Binding a Pseudohongiella HTH cro/C1-type domain-containing protein

The starting design is a 63-residue minibinder that rests two helices against an HTH cro/C1-type domain-containing protein from Pseudohongiella.

Target sequence: MAIANMKRAALSATEREDFLRQQLLQTLTGRISEGELLRRLRKGILGLNQSEFAKIAGIARRSLSDLENDRGPATSATLNAAFGIFGIRLGLLPMNAELTKLLFSDFQAEEELPYQIRRFKEAKQGAVRAS

Starting binder: MSERERYREFLHRAYDIAIDNAEEIVEDDEFYEEFRRAWREAPRDPEEALELLERLERMLAEA

Predicted starting complex, target first:
Amino acid sequence: MAIANMKRAALSATEREDFLRQQLLQTLTGRISEGELLRRLRKGILGLNQSEFAKIAGIARRSLSDLENDRGPATSATLNAAFGIFGIRLGLLPMNAELTKLLFSDFQAEEELPYQIRRFKEAKQGAVRAS
Amino acid sequence: MSERERYREFLHRAYDIAIDNAEEIVEDDEFYEEFRRAWREAPRDPEEALELLERLERMLAEA
Repeated sequence: MAIANMKRAALSATEREDFLRQQLLQTLTGRISEGELLRRLRKGILGLNQSEFAKIAGIARRSLSDLENDRGPATSATLNAAFGIFGIRLGLLPMNAELTKLLFSDFQAEEELPYQIRRFKEAKQGAVRAS
Repeated sequence: MSERERYREFLHRAYDIAIDNAEEIVEDDEFYEEFRRAWREAPRDPEEALELLERLERMLAEA
């Protein structure tokens, strides 16, 4: 099949980052496997075949194939090498997906609400109660 | 410019190199080794990793 069937490198940096976040979130919430995540990132961000990607990541093509198809255990070295291309490494997450969601919600609530917006919301809640 | 912004820049420039030059990476060992070095360096020292990518980009332009 001709190169025309490969996804062209048409994604902007922002689009790549949005795609990565969307796919990573599905993995973190248990909707897709790590292998399916890697396959989607390889195709969707880079558009490379397994041989090309394995070379760049410095892993054997068979190890990449086994990883993407959820065959057998992958070593931490293989996972870090492959996902490291996308700025991802192994980490610890809660086994319960709802606890994981709660953890990220607490982090975002503390880090991303501007101080002024939090004060406004708190003041408005107080005013409603007094009336 | 923050270290996080440098690392983001590295990733996207490295992606562009990989997308556009996959055959060179597969076939040219010197290029491959420098590219791999840049990937290893980037999490710790994204400025050094960017300098390595710039060298690689120059090598590509001269070929």

The binder's first helix runs from the target's charged Arg16 and Glu17, across a nonpolar patch including Leu46 and Phe86, to Glu52 and Lys55. Its second helix meets target Lys55, Ile56 and Ile85. All structures and binding effects here are computed, not measured. Each round makes replacements in the template, the best binder so far, and these carry forward only where stated.

1. Q: Arg8His, Leu11Val, His12Met and Ala22Gly come together. Arg8 forms a salt bridge with target Glu17, His12 hydrogen-bonds to target Arg16 and Glu17, Leu11 grazes target Ile85 and Gly87, and Ala22 rests on target Glu52. What is the impact on binding strength? A: Predicted strength falls sharply, and no reliable pose emerges. Losing the polar links to target Glu17 may contribute, but no single replacement can be blamed.

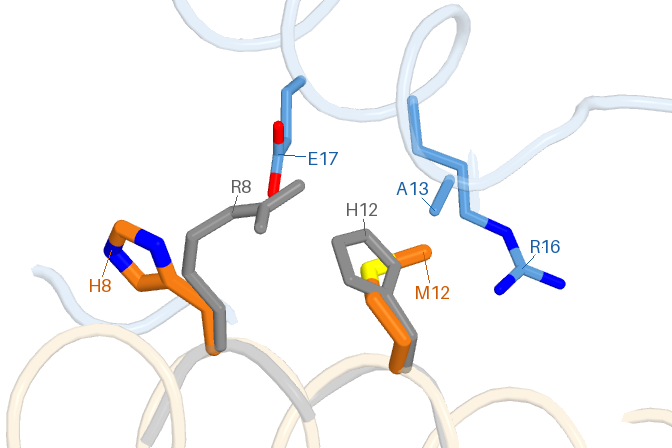
His12Met and Arg8His overlaid on the earlier pose by target Ala13, Arg16 and Glu17, with old side chains gray, new ones orange and target residues blue. Dashes in these pictures mark polar contacts in a single prediction; the text follows the consensus of the predictions, so the two can differ.

2. Q: Val26, on the first helix, lies against target Glu52 and Lys55. Does Val26Ile favour or disfavour binding? A: It strongly favours predicted binding and joins the template. Ile26 keeps the same partners, while Ala22 eases off target Glu52 and Ile25 off target Ile56. The extra carbon may fill the space better, though the contacts do not explain so large a gain.

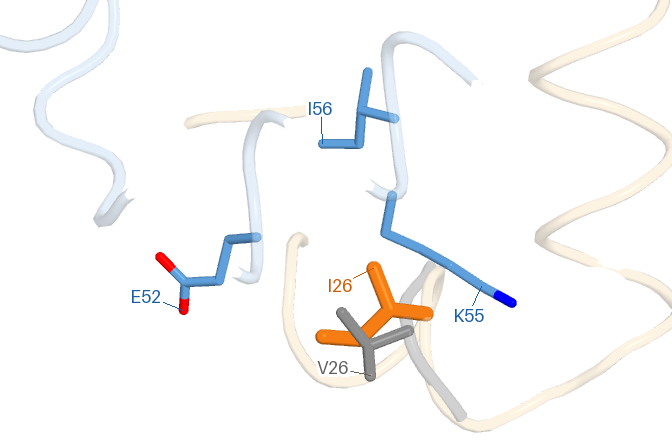
Val26Ile beside target Glu52, Lys55 and Ile56.

3. Q: Arg36, on the second helix, hydrogen-bonds to the backbone of target Ile56. Is the Arg36Asn variant predicted to be the better binder? A: No, it is predicted worse. Asn36 bonds to the backbone of target Lys55 and Ile56, but distant Tyr7 leaves target Gly87. The shorter side chain may gain its bonds at the expense of fit elsewhere.

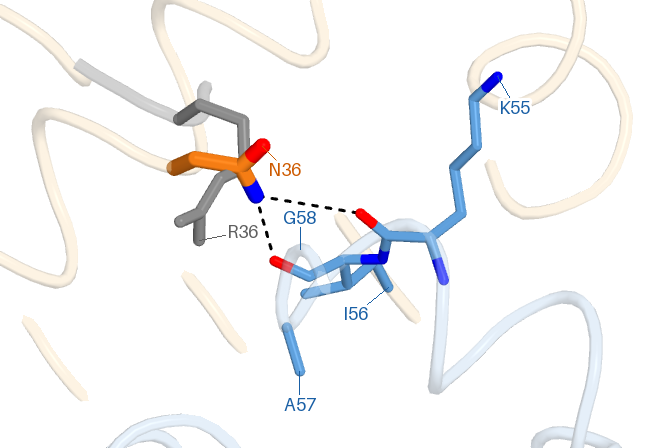
Arg36Asn with target Lys55, Ile56, Ala57 and Gly58.

4. Q: His12 sits against target Ala13, Arg16 and Glu17, its side chain hydrogen-bonding to the glutamate. Would you expect His12Asp to loosen the binder's hold? A: Yes, the modelled hold loosens greatly. Asp12 forms a salt bridge with target Arg16 but puts negative charge beside Glu17. Trading a hydrogen bond for repulsion probably outweighs the new pairing.

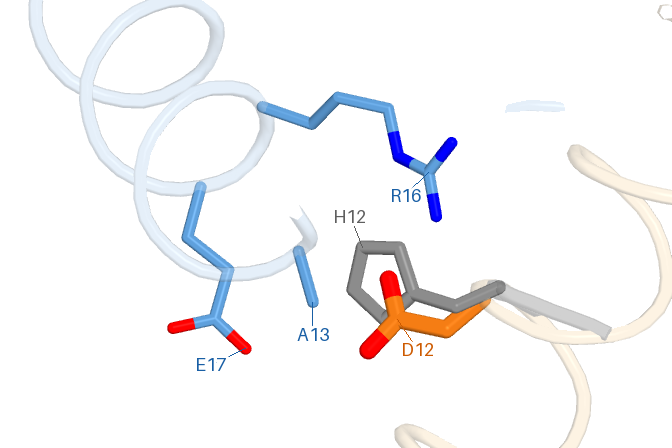
His12Asp facing target Ala13, Arg16 and Glu17.

5. Q: Tyr7, early in the first helix, covers Gly87 in a target loop. How does Tyr7Ala affect binding strength? A: Computed strength drops steeply, with no dependable placement of the binder. Glycine leaves the backbone accessible to a flat ring, and alanine is probably too short to reach it.

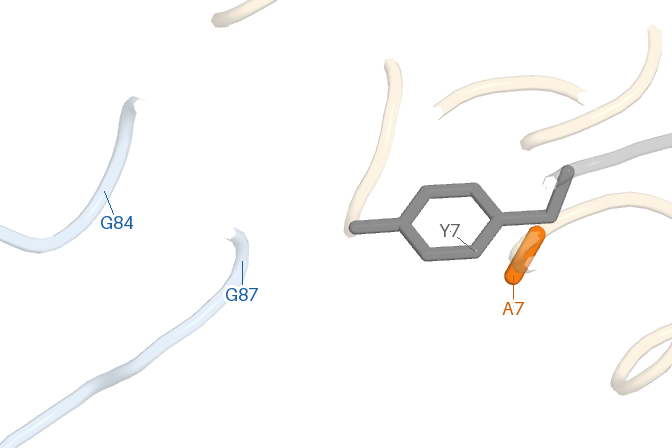
Tyr7Ala near target Gly84 and Gly87.

6. Q: Ile19, midway along the first helix, contacts target Leu46. Does Ile19Asp favour or disfavour binding? A: It heavily disfavours predicted binding, and the pose becomes uncertain. A carboxylate against leucine would likely shed water without gaining a polar partner.

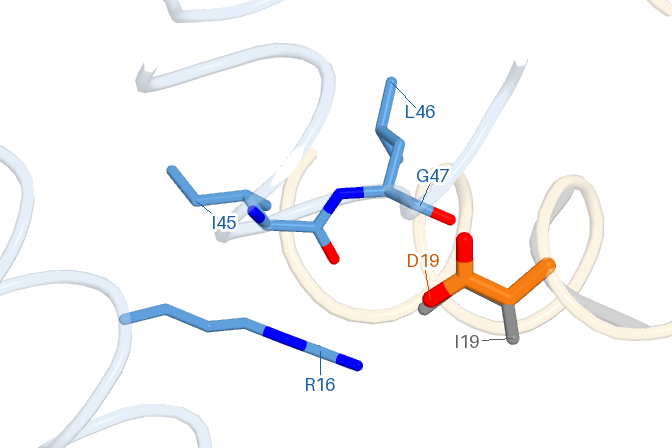
Ile19Asp overlaid on the earlier pose by target Arg16, Ile45 and Leu46.

7. Q: Tyr7Trp, Leu11Glu, Tyr15Ile and Ala18Gly are combined. Tyr7 covers target Gly87, and Tyr15 nestles among target Arg16, Ile45, Leu46, Ile85 and Phe86. Leu11 skims target Ile85 and Gly87, and Ala18 skims target Leu46, Leu48 and Ile56. Is this variant predicted to bind better? A: No, it is predicted worse. The binder shifts: Glu11 pairs with target Arg89, which Trp7 only brushes, Ile15 meets target Phe86 and Gly87, and Arg8 loses target Glu17. Poorer filling of the nonpolar patch is one possible cause, but the effects cannot be separated.

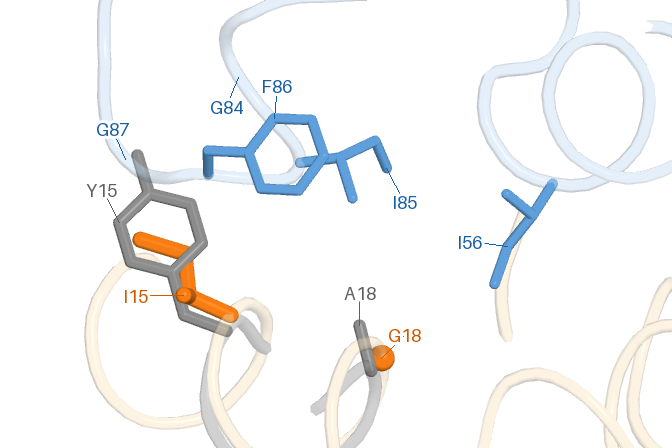
Tyr15Ile and Ala18Gly near target Ile56, Ile85, Phe86 and Gly87, with the old binder overlaid on the new pose.

8. Q: His12 touches target Ala13 and Arg16 and hydrogen-bonds to target Glu17. Would you expect His12Ser to loosen the hold? A: Yes, it is predicted to loosen greatly. Ser12 bonds to target Arg16 but not Glu17, and Tyr15 stops packing against target Ile85. As with aspartate, engaging the arginine seems a poor substitute for reaching the glutamate.

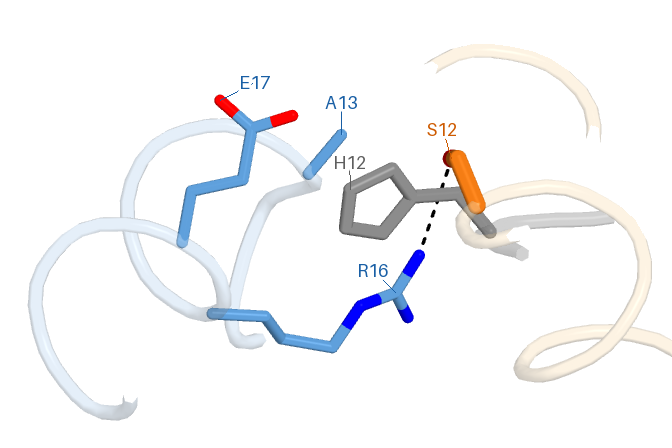
His12Ser beside target Ala13, Arg16 and Glu17.

9. Q: Trp39, on the second helix, leans on target Ile85. What does Trp39Ile do to binding strength? A: Predicted strength decreases greatly. Ile39 scarcely reaches target Gly84 and Ile85, Tyr7 loses target Gly87, and His12 loses target Arg16. A short, branched side chain apparently cannot span the gap as an aromatic one does.

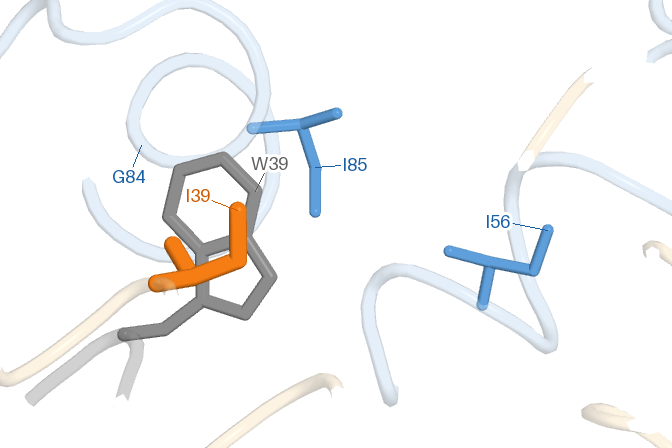
Trp39Ile with target Ile56, Gly84 and Ile85.

10. Q: The binder's Asp16 forms a salt bridge with the target's Arg16. Does Asp16Leu favour or disfavour binding? A: It strongly disfavours modelled binding, leaving no trustworthy pose. The likely cost is that leucine cannot balance the arginine's positive charge.

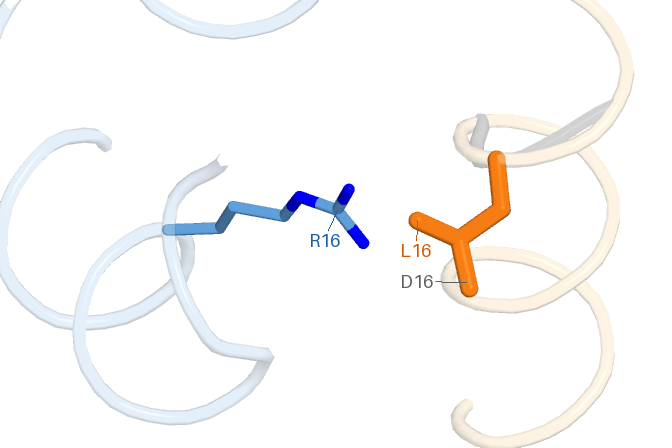
Asp16Leu overlaid on the earlier pose beside target Arg16.

11. Q: Tyr15 occupies the nonpolar patch and hydrogen-bonds to the backbone of target Ile85. Is the Tyr15Phe variant predicted to be the better binder? A: No, it is predicted worse. The pose moves, placing Phe15 against target Arg16, Leu20, Ile45 and Phe86 and taking Tyr7 off target Gly87. The missing hydroxyl probably helps align this template.

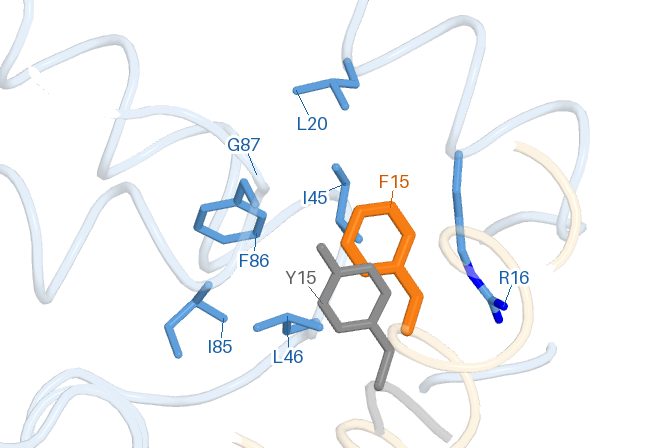
Tyr15Phe among target Arg16, Leu20, Ile45, Leu46, Ile85 and Phe86.

12. Q: Tyr7Gln, Tyr15Val, Ala22Trp and Arg36Leu come together. Tyr7 covers target Gly87, Tyr15 fills the nonpolar patch, Ala22 grazes target Leu48, Glu52 and Ile56, and Arg36 bonds to the target's Ile56 backbone. Would you expect a looser hold? A: Yes, the computed hold is far looser, and no pose is convincing. Removing both rings plausibly hurts, although added bulk at 22 or the lost bond at 36 could also matter.

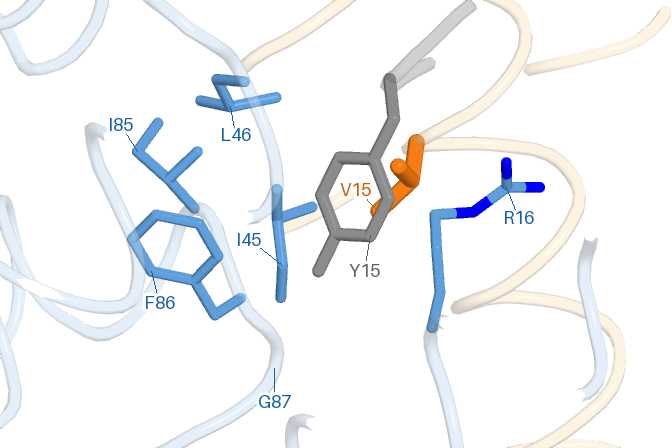
Tyr15Val with target Arg16, Ile45, Leu46, Ile85 and Phe86.

13. Q: Asp16Pro, Ala18Gly, Ile19Val and Glu23Thr all fall in the first helix. Asp16 pairs with target Arg16, Ala18 brushes target Leu46, Leu48 and Ile56, Ile19 contacts target Leu46, and Glu23 lies near the like-charged target Glu52. What is the impact on binding strength? A: Predicted strength falls sharply, without a reliable pose. Proline and glycine may destabilize the helix, and a salt bridge is removed, but neither cause is isolated.

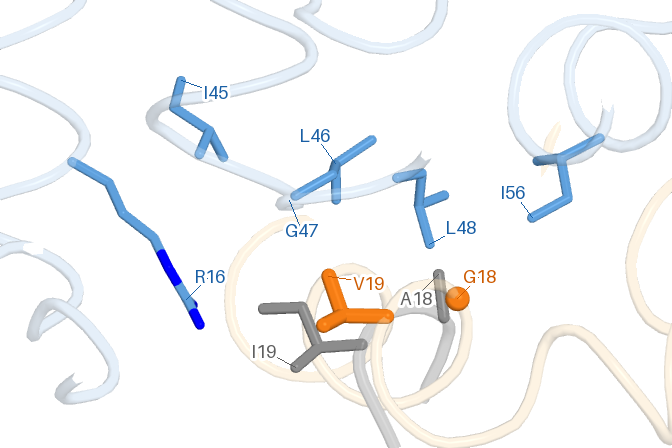
Ile19Val and Ala18Gly overlaid on the earlier pose by target Ile45, Leu46, Leu48 and Ile56.

14. Q: Leu11 makes only glancing contact with target Ile85 and Gly87. Does Leu11Phe favour or disfavour binding? A: It strongly disfavours predicted binding. Phe11 settles onto both residues, but Tyr7 comes off target Gly87 and His12 stops packing against target Arg16. The new ring may crowd its neighbours out of useful contacts.

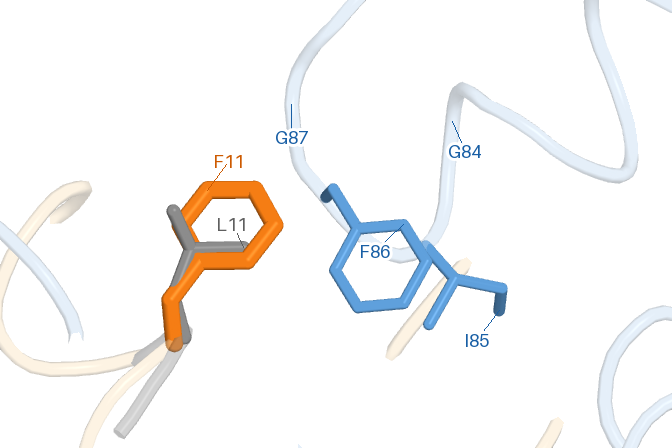
Leu11Phe beside target Gly84, Ile85, Phe86 and Gly87.

15. Q: Ala22 lightly touches target Leu48, Glu52 and Ile56. Is the Ala22His variant predicted to be the better binder? A: No, it is predicted comparable, so the template keeps alanine. His22 rests against target Leu48 and Glu52 and hydrogen-bonds to the latter. These gains may only repay the cost of taking polar groups out of water.

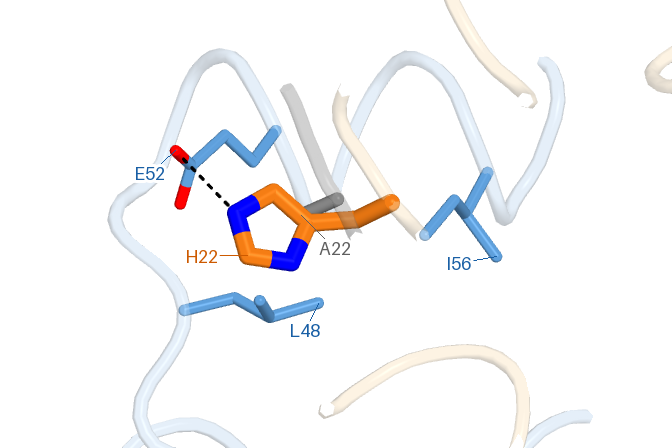
Ala22His with target Leu48, Glu52 and Ile56.

16. Q: Trp39 lays its rings against target Ile85. Would you expect Trp39Tyr to loosen the hold? A: No, the predicted hold tightens, and Tyr39 enters the template. It keeps that packing and hydrogen-bonds to the target's Ile85 backbone, while Tyr15 gives up its bond and packing there and Leu11 gains target Phe86. Tyrosine seems to preserve the aromatic reach that isoleucine lacks while adding a well-placed hydroxyl.

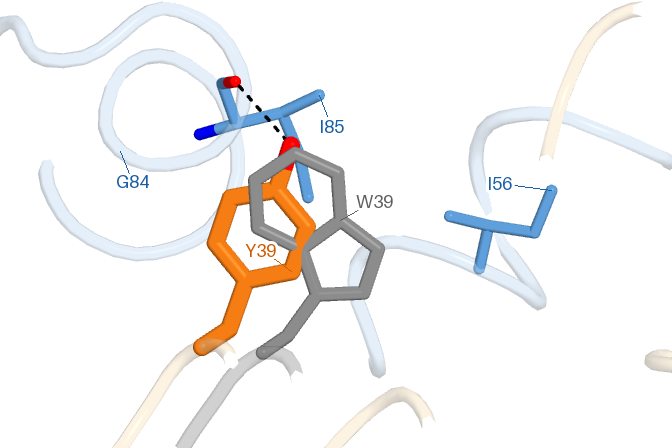
Trp39Tyr near target Ile56, Gly84 and Ile85.

17. Q: Tyr7His, Leu11Phe, His12Ile and Tyr32Gln are combined. Tyr7 covers target Gly87, Leu11 contacts target Phe86 and Gly87, His12 bonds to target Glu17, and Tyr32 lies against target Lys55 and bonds to its backbone. How is binding strength affected? A: Predicted strength decreases. Phe11 covers target Ile85, Phe86 and Gly87, but His7 finds no lasting partner, Ile12 retains only target Ala13, and Gln32 just grazes target Lys55. The lost packing and hydrogen bonds may share the blame.

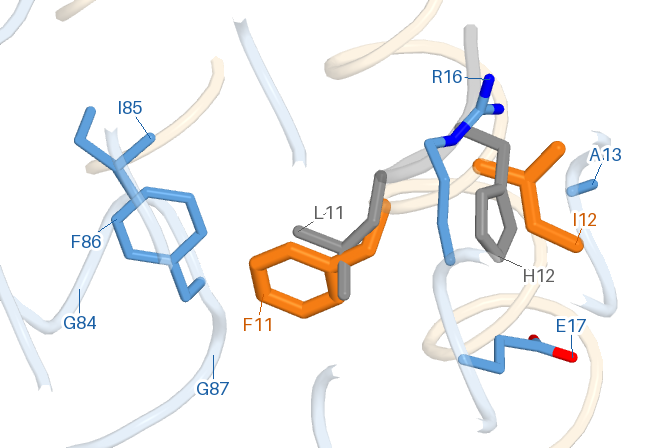
Leu11Phe and His12Ile with target Ala13, Arg16, Glu17, Ile85, Phe86 and Gly87.

18. Q: His12 still lies against target Ala13, Arg16 and Glu17, bonding to the last. Does His12Asn favour or disfavour binding? A: It is predicted to do neither, and the template stands. Asn12 keeps the contact with target Ala13 and the hydrogen bond to Glu17. Aspartate and serine both lose that bond, which suggests it matters more than the ring.

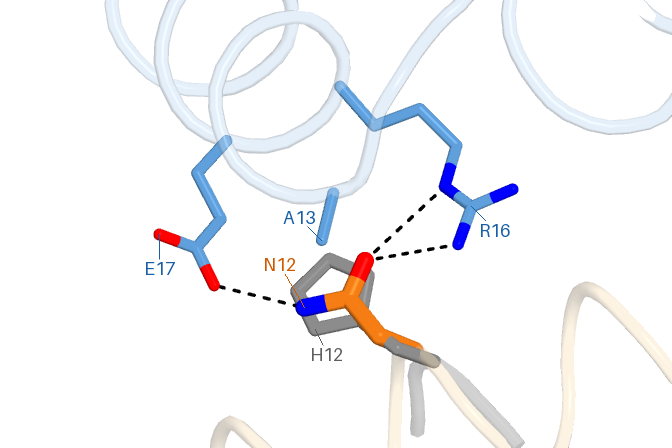
His12Asn facing target Ala13, Arg16 and Glu17.

19. Q: His12Asn, Ala18Leu, Phe35Leu and Pro43Glu come together. His12 bonds to target Glu17, and Ala18 skims target Leu46, Leu48 and Ile56. On the second helix, Phe35 contacts target Ile56 and Pro43 has no regular partner. Is this variant predicted to bind better? A: Yes, it is predicted better and becomes the template. Asn12 bonds to target Arg16 and Glu17, Leu18 fits against target Leu46 and Ile56, Leu35 keeps target Ile56, and Glu43 forms a salt bridge with target Arg89. Since His12Asn alone is neutral, fuller packing or the new charge pair probably contributes, though no one replacement can be credited.

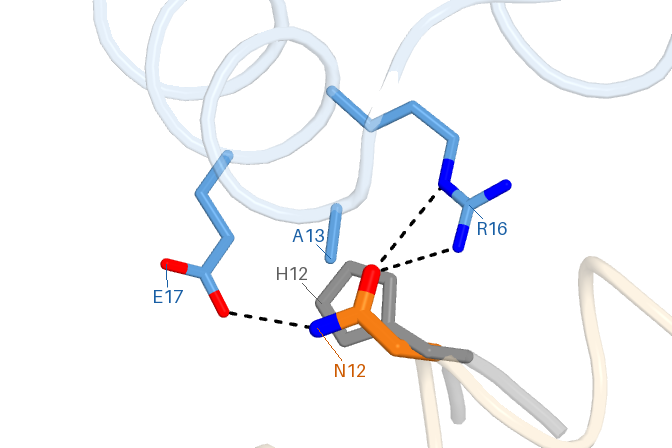
His12Asn beside target Ala13, Arg16 and Glu17.

The best design overall comes from round 19. It carries His12Asn, Ala18Leu, Val26Ile, Phe35Leu, Trp39Tyr and Pro43Glu, has a confidently modelled interface, and is predicted to bind far better than the start.

Final binder: MSERERYREFLNRAYDILIDNAEEIIEDDEFYEELRRAYREAERDPEEALELLERLERMLAEA

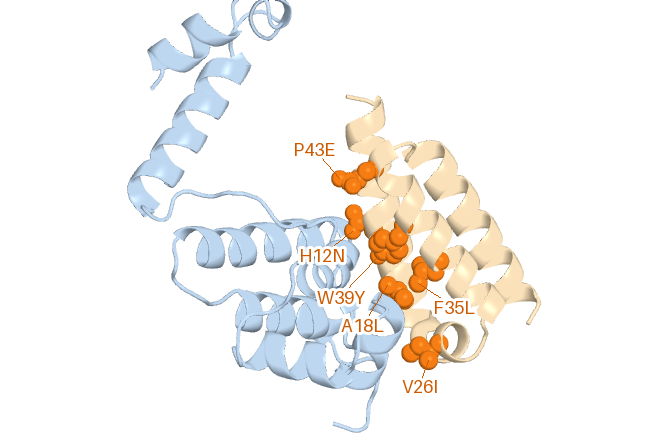
The whole final complex, with the target pale blue, the binder pale orange and side chains that differ from the start as orange spheres.

For this target, the predictions favour a nonpolar centre with matched polar groups around it. Binder Tyr15, Leu18 and Ile19 gather around target Leu46, while Ile26 and Leu35 cover target Ile56. Isoleucine at 26 and tyrosine at 39 are the gains shown individually. The target's backbone offers hydrogen bonds at Ile85 for binder Tyr39, and around Lys55 and Ile56 for binder Tyr32 and Arg36.

At the charged end, the predictions favour an acid at binder position 16 for target Arg16, and histidine or asparagine at 12 to reach target Glu17. Salt bridges from Arg8 to target Glu17 and from Glu43 to target Arg89 look useful but are not tested alone. Tyr7 seems worth keeping, although it is not among the final design's main contacts.

The predictions argue against aspartate at binder positions 12 or 19, phenylalanine at 11 or 15, short side chains in place of the rings at 7 and 39, and, less certainly, proline or glycine within the first helix. Added contacts are expected to help most when the rest of the interface stays seated.